# A nanobody against SecB, one interface position at a time

The starting design was a nanobody set against the preprotein translocase subunit SecB of a Candidatus Woesearchaeota archaeon, possibly a single domain of that protein. Every structure and outcome here came from computational prediction, and binding was never measured.

Target sequence: MPIIGHQITKILGKRGEPEKNLKINANVELKDVRKHDVFIAGDKKPSLDFEFEFTIKYGETAGGININGILFYTGDKAELDKLDKMWKKDKKLEPDMVIGVLNRAMELGYIESIPLSERLRLPPPMRLPHFVKEENQKK

Starting nanobody: EVQLVESGGGLVQAGESLRLSCAASGSDSVFFSMGWYRQPPGKQREGVAAILLYGNEEYAESVKGRFAISKANAKNTVYLQMNSLRPEDTAVYYCKVKENVLDYWGQGTQVTVSS

Here is the predicted structure of the unmutated complex.
Amino acid sequence: MPIIGHQITKILGKRGEPEKNLKINANVELKDVRKHDVFIAGDKKPSLDFEFEFTIKYGETAGGININGILFYTGDKAELDKLDKMWKKDKKLEPDMVIGVLNRAMELGYIESIPLSERLRLPPPMRLPHFVKEENQKK
Amino acid sequence: EVQLVESGGGLVQAGESLRLSCAASGSDSVFFSMGWYRQPPGKQREGVAAILLYGNEEYAESVKGRFAISKANAKNTVYLQMNSLRPEDTAVYYCKVKENVLDYWGQGTQVTVSS
């Protein structure tokens, strides 16, 4: 797997004024990419660090969660050097790689947000599994 | 480099509708957001609507319920349906897309709403 670790660098949570019919929106943004050697389980590994910001917005006034972090993407050193040069020149990377990184960042952001939402007494940021009965009985 | 082609602006009467479109070309990259900003006469550019990578839609408070943003992923095209237009919606409307960390802007299209 090309992503070998992560670091959360900032967590912010805010509870605001309650709203009816709360709409919950999550987003992730790529902030920067840097070449960096990381130390994982005693081993030094070449890495391309993907800095991201994950955000949950609870309606307009009910609250929010912001998480900044870094994903450690490893690979062949020559490949990482090429990707670093491409980023520095044009701020571009392969679309499939970017999507994969952002999906991982979204997963991490949701995971970190579950206990934060509970501490702020906000709903969990995604639909949790539950048992259901036949739909038509309720509408 | 991303190239943006905007269309659909014009002069309309208050209460009428317009549909803006913006086609992004010159890249097969992932767009983190696609959206619309506007610059009213004598004011700073302000956000109108955006659609984010995972499908979330954001709207300025002044246009909620009247404007609807949508996109056609296969065409890298974003649309702004503007209903119940008011004179205060008069502005130059700019398409914006975000590719990775870079913002790209269209040239702008004039929307004028007369009383």
């Amino acid at each position: 797997m090309p992503i070998i670790g992560h670091q959360i660098t900032k967590i912010l949570g805010k509870r605001g004024e309650p709203e009816k019919n709360l709409k919950i929106n999550a987003n992730v943004e790529l902030k920067d990419v840097r070449k960096h050697d990381v130390f994982i389980a005693g081993d030094k590994k070449p890495s391309l660090d993907f800095e991201f910001e994950f955000t949950i917005k609870y309606g307009e006034t009910a609250g929010g969660i912001n998480i900044n972090g870094i994903l450690f993407y490893t690979g062949d050193k020559a490949e990482l050097d090429k990707l670093d040069k491409m980023w520095k020149k044009d701020k571009k990377l392969e679309p499939d790689m970017v999507i994969g990184v952002l999906n991982r960042a979204m997963e991490l952001g949701y995971i970190e947000s579950i206990p934060l939402s509970e501490r702020l007494r906000l709903p969990p940021p995604m639909r949790l599994p539950h048992f259901v009965k036949e739909e038509n009985q309720k509408k | 480099e991303v190239q943006l082609v905007e269309s659909g602006g014009g002069l309309v009467q208050a209460g009428e509708s317009l549909r803006l479109s913006c086609a992004a070309s010159g890249s097969d990259s992932v767009f983190f957001s696609m959206g619309w900003y506007r610059q009213p006469p004598g004011k700073q550019r302000e956000g109108v609507a955006a659609i984010l990578l995972y499908g979330n839609e954001e709207y300025a408070e002044s246009v909620k319920g009247r404007f609807a943003i949508s996109k056609a992923n296969a065409k890298n095209t974003v649309y702004l349906q503007m209903n119940s237009l008011r004179p205060e919606d008069t502005a130059v409307y700019y398409c914006k897309v975000k590719e990775n960390v870079l913002d790209y802007w269209g040239q702008g299209t004039q929307v004028t709403v007369s009383s």

Residues are numbered sequentially along each chain, without antibody conventions. The nanobody's CDR2 lay along the target strand around Asn27, and CDR1 rested on the target's helical Pro95 and Ile99. CDR3 reached the target's Leu30, Trp87, Lys91 and Lys92, while framework Lys64 formed a salt bridge with the target's Glu60. Each design was built on the incumbent, the best design so far, and compared with it.

## CDR1 and its neighbours

The first design carried F32M/L52N. The binder's Phe32 had only grazed the target's Leu30, and Leu52 in CDR2 had rested on the target's Asn27. It was a better predicted binder and became the incumbent. Met32 packed against the target's Leu102, while Asn52 kept the Asn27 contact and added a hydrogen bond. Flexible methionine may have reached the helix more easily, and an amide suits an amide partner, but the two contributions were not separated.

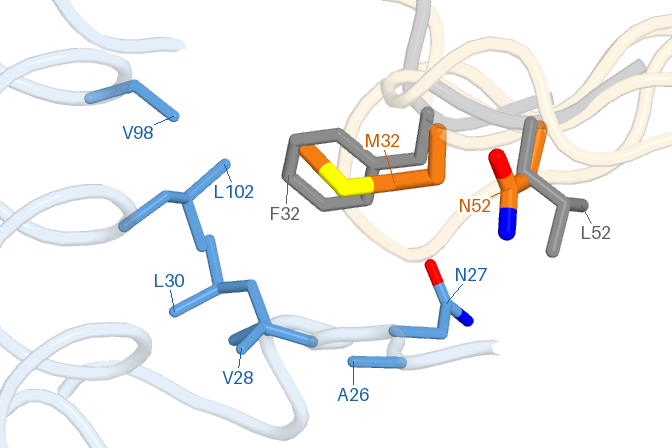
F32M/L52N near the target's Asn27, Leu30 and Leu102, with old side chains gray, new ones orange and target residues blue. The close-ups each come from a single predicted structure, whose polar contacts are dashed; the discussion ignores those that don't recur across predictions.

V30I enlarged a binder residue that touched the target's Pro95, Val98 and Ile99. This gave a poorer predicted binder. Ile30 kept Pro95 and Ile99 but lost Val98, so the extra carbon may have fitted awkwardly in this setting.

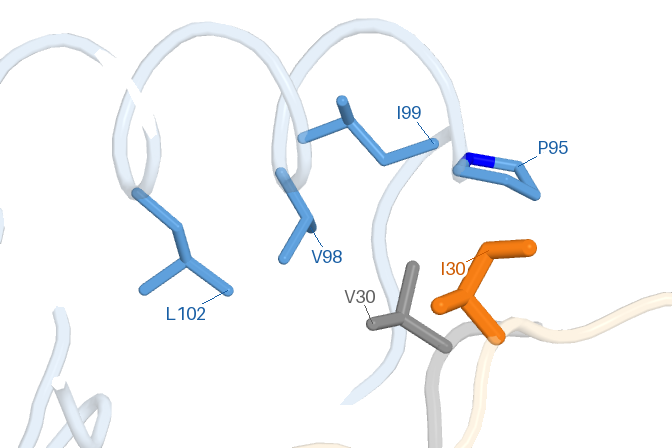
V30I beside the target's Pro95, Val98 and Ile99.

## CDR3 against the target's Trp87 and Lys91

M32V/V101R replaced the methionine lying on the target's Leu102 and the valine nestled among the target's Leu30, Lys31, Trp87 and Lys91. The design was a far poorer predicted binder, and the model could not place it reliably. Arginine would bring bulk and positive charge between two lysines, although shortening residue 32 could also have mattered.

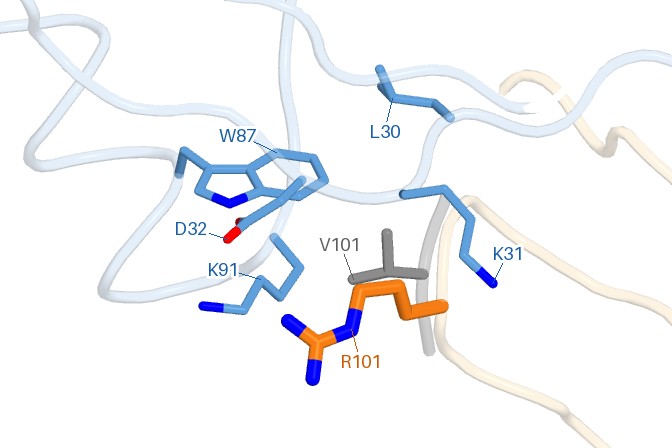
V101R among the target's Leu30, Lys31, Trp87 and Lys91.

In L53G/L102F, the binder's Leu53 had brushed the target's Leu102, and the binder's own Leu102 had leaned on the target's Lys91. A far poorer predicted binder resulted, with no dependable docking. Glycine may have loosened CDR2, or the ring may have crowded Lys91.

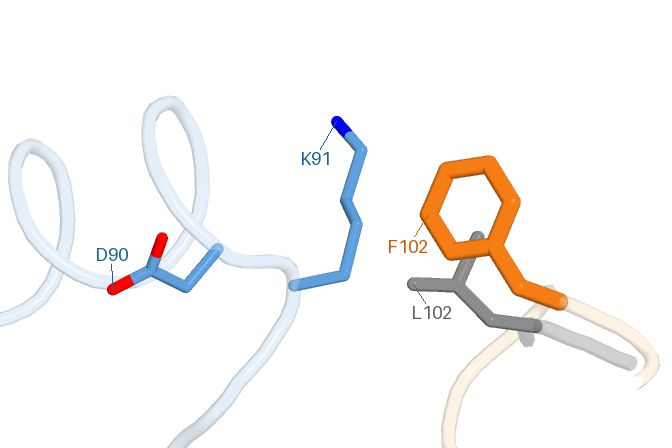
L102F laid onto the incumbent's pose, near the target's Asp90 and Lys91.

V101P altered only the valine between the target's Leu30, Lys31, Trp87 and Lys91. It made the nanobody a far poorer predicted binder, without a settled position. Proline is similar in size but restricts the backbone and lacks an amide hydrogen, which suggests that loop shape mattered here.

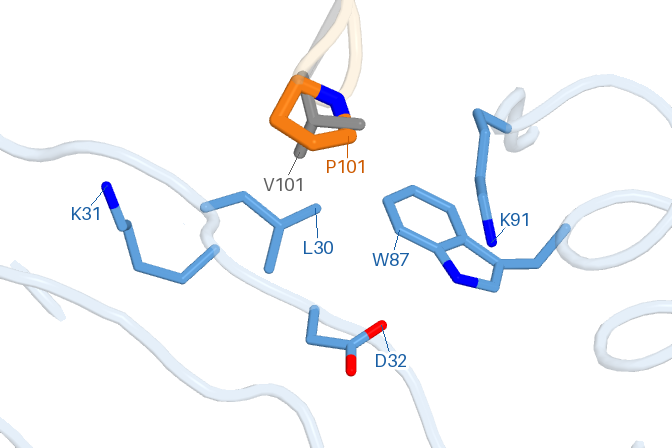
V101P with the target's Leu30, Lys31, Trp87 and Lys91.

S29D/V101F changed the same valine along with the binder's Ser29, which lightly touched the target's Pro95. This too was a far poorer predicted binder, and its placement was uncertain. The site may be too tight for phenylalanine, though the aspartate's role was unresolved.

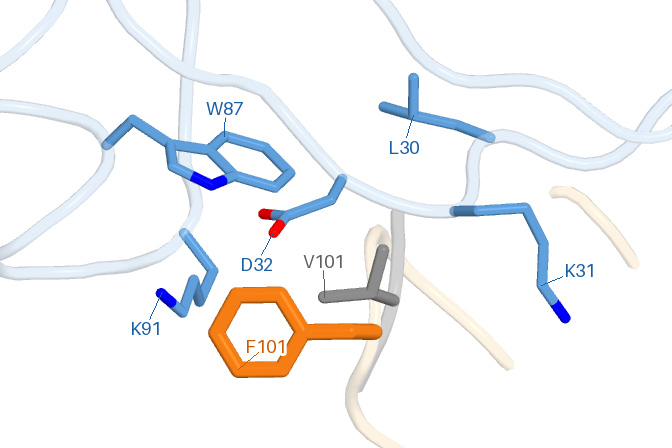
V101F laid onto the incumbent's pose, among the target's Leu30, Lys31, Trp87 and Lys91.

## The target loop at Lys92

N100Q lengthened a binder asparagine that packed on the target's Trp87 and hydrogen-bonded to the backbone of the target's Lys91. The result, a better predicted binder, became the incumbent. Gln100 bonded instead to the target's Leu93 backbone and lay against its Lys92 and Val98, while the binder's Val30 lost Val98. One more methylene probably let the amide reach a better-placed partner.

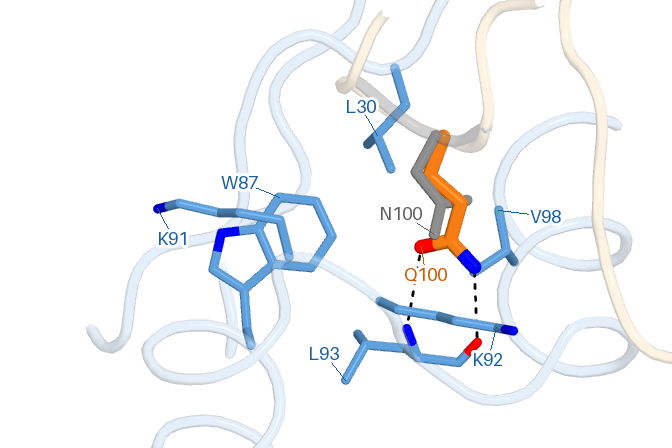
N100Q near the target's Trp87, Lys91, Lys92, Leu93 and Val98.

S29L/E99P replaced the binder's Ser29, marginally in contact with the target's Lys92 and Pro95, and its Glu99, which packed and formed a salt bridge with that lysine. It was a far poorer predicted binder, with no trustworthy complex. Losing the charge pair and stiffening CDR3 were plausible causes, but the leucine could have contributed.

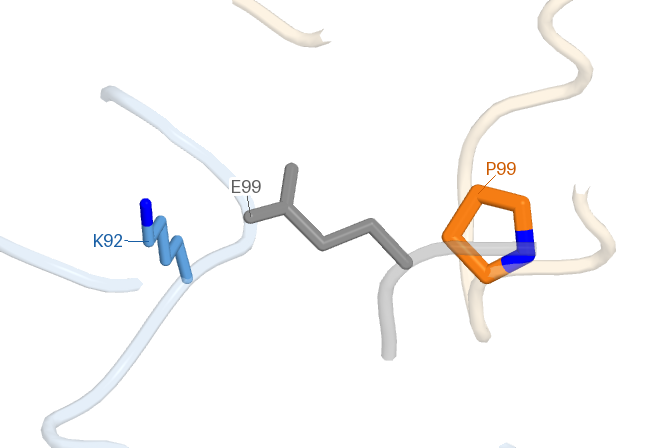
E99P laid onto the incumbent's pose, beside the target's Lys92.

S29D/Q100H combined a substitution at that same serine with one at the glutamine touching the target's Lys92, Leu93 and Val98. Again the design was a far poorer predicted binder that could not be positioned reliably. A rigid histidine ring may have missed the backbone hydrogen bond, although S29D was never tested alone and could share the blame.

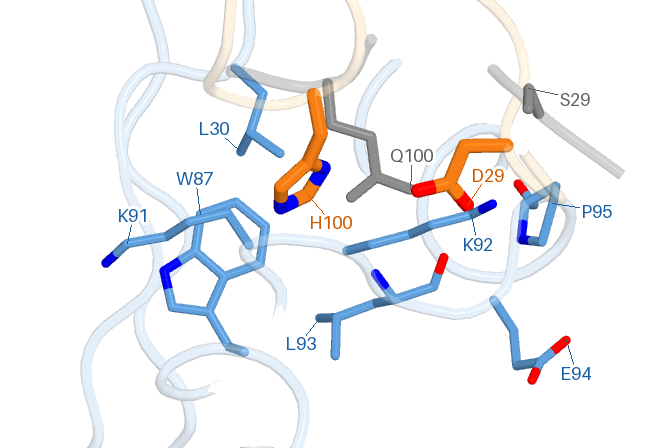
S29D/Q100H laid onto the incumbent's pose, near the target's Lys92, Leu93 and Pro95.

## CDR2 along the target strand

V30I/Y54R changed the binder's Val30, then on the target's Pro95 and Ile99, and Tyr54, which lay on the target's Val28 and Met106. The pair produced a better predicted binder, and both were carried forward. Ile30 kept valine's contacts, while Arg54 touched Met106 and the target's Asn27 and hydrogen-bonded to the target's Ala26 backbone. The binder's Asp28 gained a backbone hydrogen bond to the target's Lys92, and Gln100 left the target's Val98. Since V30I alone had hurt, arginine's reach to the strand was the likelier benefit, though the background had also changed.

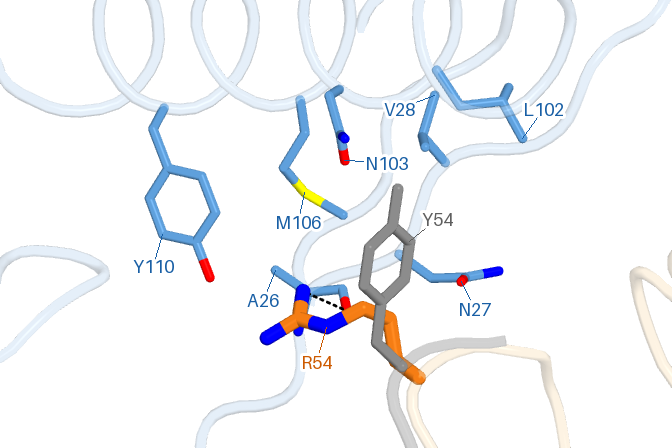
Y54R beside the target's Ala26, Asn27, Val28 and Met106.

N52Y/L102Q replaced the binder residues resting on the target's Asn27 and Lys91, respectively. The design was a poorer predicted binder. Both contacts survived, but the binder's Arg54 and Asn56 stopped packing on the target's Asn27 and Asn25, and Asp28 lost its new bond. Binder Glu61 also neared the like-charged target Glu60. Despite a gained backbone bond to Asn25 and Gln100's return to the target's Val98, the shift seemed unfavorable, perhaps because tyrosine displaced CDR2.

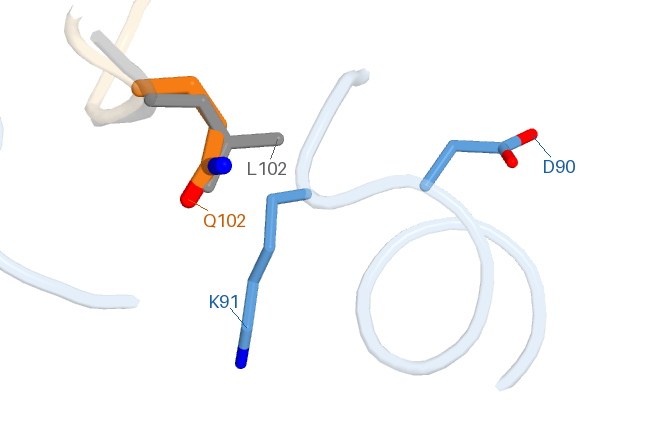
L102Q beside the target's Asp90 and Lys91.

E58W removed a binder glutamate that formed a salt bridge with the target's Lys57. As a predicted binder it was about level with the incumbent, which stayed. Trp58 found no lasting partner, suggesting that the salt bridge had been worth little.

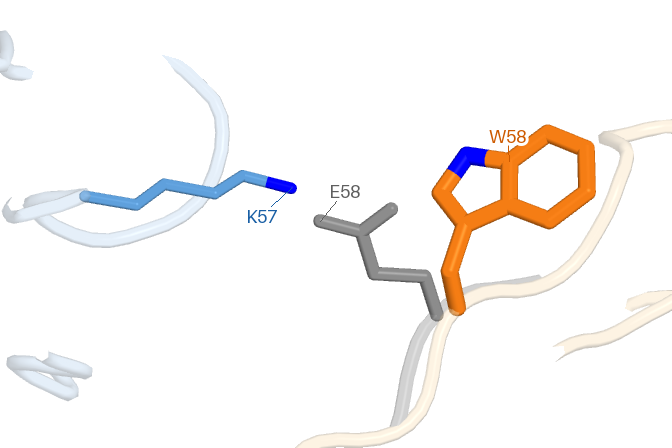
E58W near the target's Lys57.

R54M/N56G replaced the arginine touching the target's Ala26, Asn27 and Met106, and an asparagine that packed and hydrogen-bonded with the target's Asn25. A better predicted binder emerged and took over as incumbent. Met54 lay across Ala26, Asn27, Val28 and Met106 of the target, while Gly56 only skimmed Asn25. The binder's Leu53 and Met54 both made backbone hydrogen bonds with Asn27, and Met32 reached the target's Glu29. Together, a flexible hydrophobic side chain and a small neighbour probably let CDR2 settle closer to the strand.

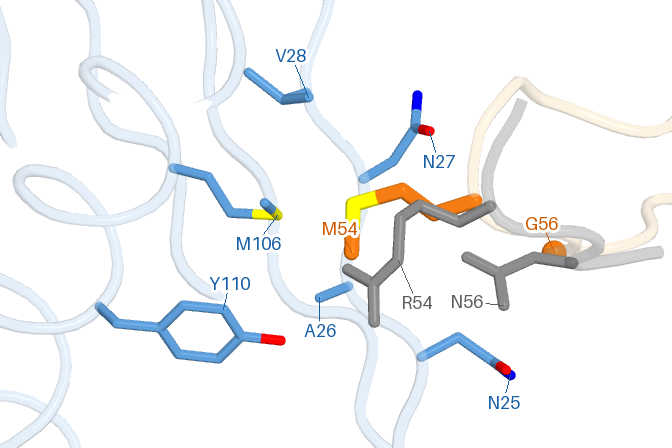
R54M/N56G along the target's Asn25, Ala26, Asn27, Val28 and Met106.

## CDR3 beside the target's Leu93

S33R/Q100F changed the binder's Ser33, which had no consistent contact, and Gln100, which lay on the target's Lys92 and bonded to its Leu93 backbone. This yielded a poorer predicted binder. Arg33 also found no partner, whereas Phe100 touched the target's Leu30, Trp87, Lys92, Leu93 and Val98. Other contacts appeared, including a salt bridge from binder Lys98 to target Glu29. However, the hydrogen bond was gone, and the binder's Val101 lost the target's Leu30 and Lys31. The ring may have gained its packing at its neighbour's expense, though S33R was not ruled out.

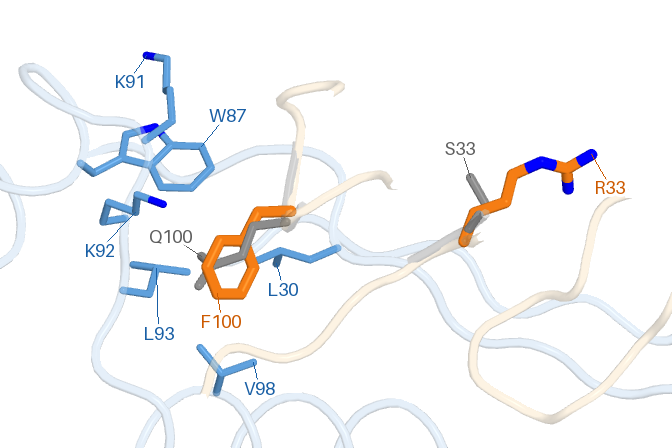
S33R/Q100F with the target's Leu30, Trp87, Lys92, Leu93 and Val98.

Q100G removed the glutamine side chain lying by the target's Lys92 and Leu93. The nanobody became a far poorer predicted binder, with no well-defined docking. Lost packing, the missing hydrogen bond and a floppier loop could all have contributed.

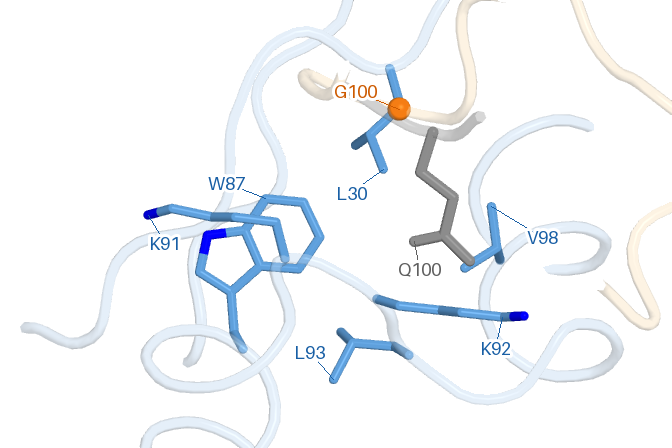
Q100G laid onto the incumbent's pose, near the target's Trp87, Lys92 and Leu93.

## What the target wants

The best design carried V30I/F32M/L52N/Y54M/N56G/N100Q. It was a far better predicted binder than the start, with a confidently modelled interface.

Final nanobody: EVQLVESGGGLVQAGESLRLSCAASGSDSIFMSMGWYRQPPGKQREGVAAINLMGGEEYAESVKGRFAISKANAKNTVYLQMNSLRPEDTAVYYCKVKEQVLDYWGQGTQVTVSS

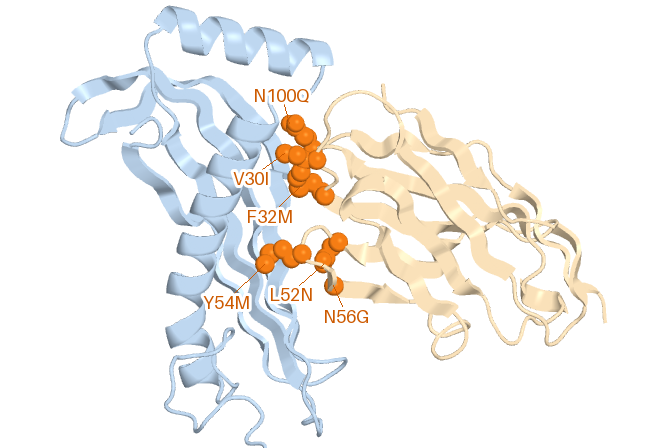
The final complex, with the target pale blue, the binder pale orange and side chains that differ from the start as orange spheres.

In CDR3, the predictions favored a compact valine at 101 against the target's Leu30, Lys31, Trp87 and Lys91, and glutamine at 100 to reach the target's Leu93 backbone. They also favored keeping the binder's Glu99 paired with Lys92 and its Leu102 on Lys91, though neither was changed alone.

In CDR2, they favored asparagine at 52, methionine at 54 and glycine at 56, with backbone bonds to the target's Asn27. In CDR1, methionine at 32 and an aliphatic residue at 30 covered the target's helix, with no clear advantage for isoleucine over valine. The binder's Glu58 appeared dispensable.

The predictions argued most directly against proline at binder position 101 and glycine at 100. Every design that put an aromatic ring or arginine into CDR3 also fared worse, always alongside a second substitution, even when the new side chain touched more of the target.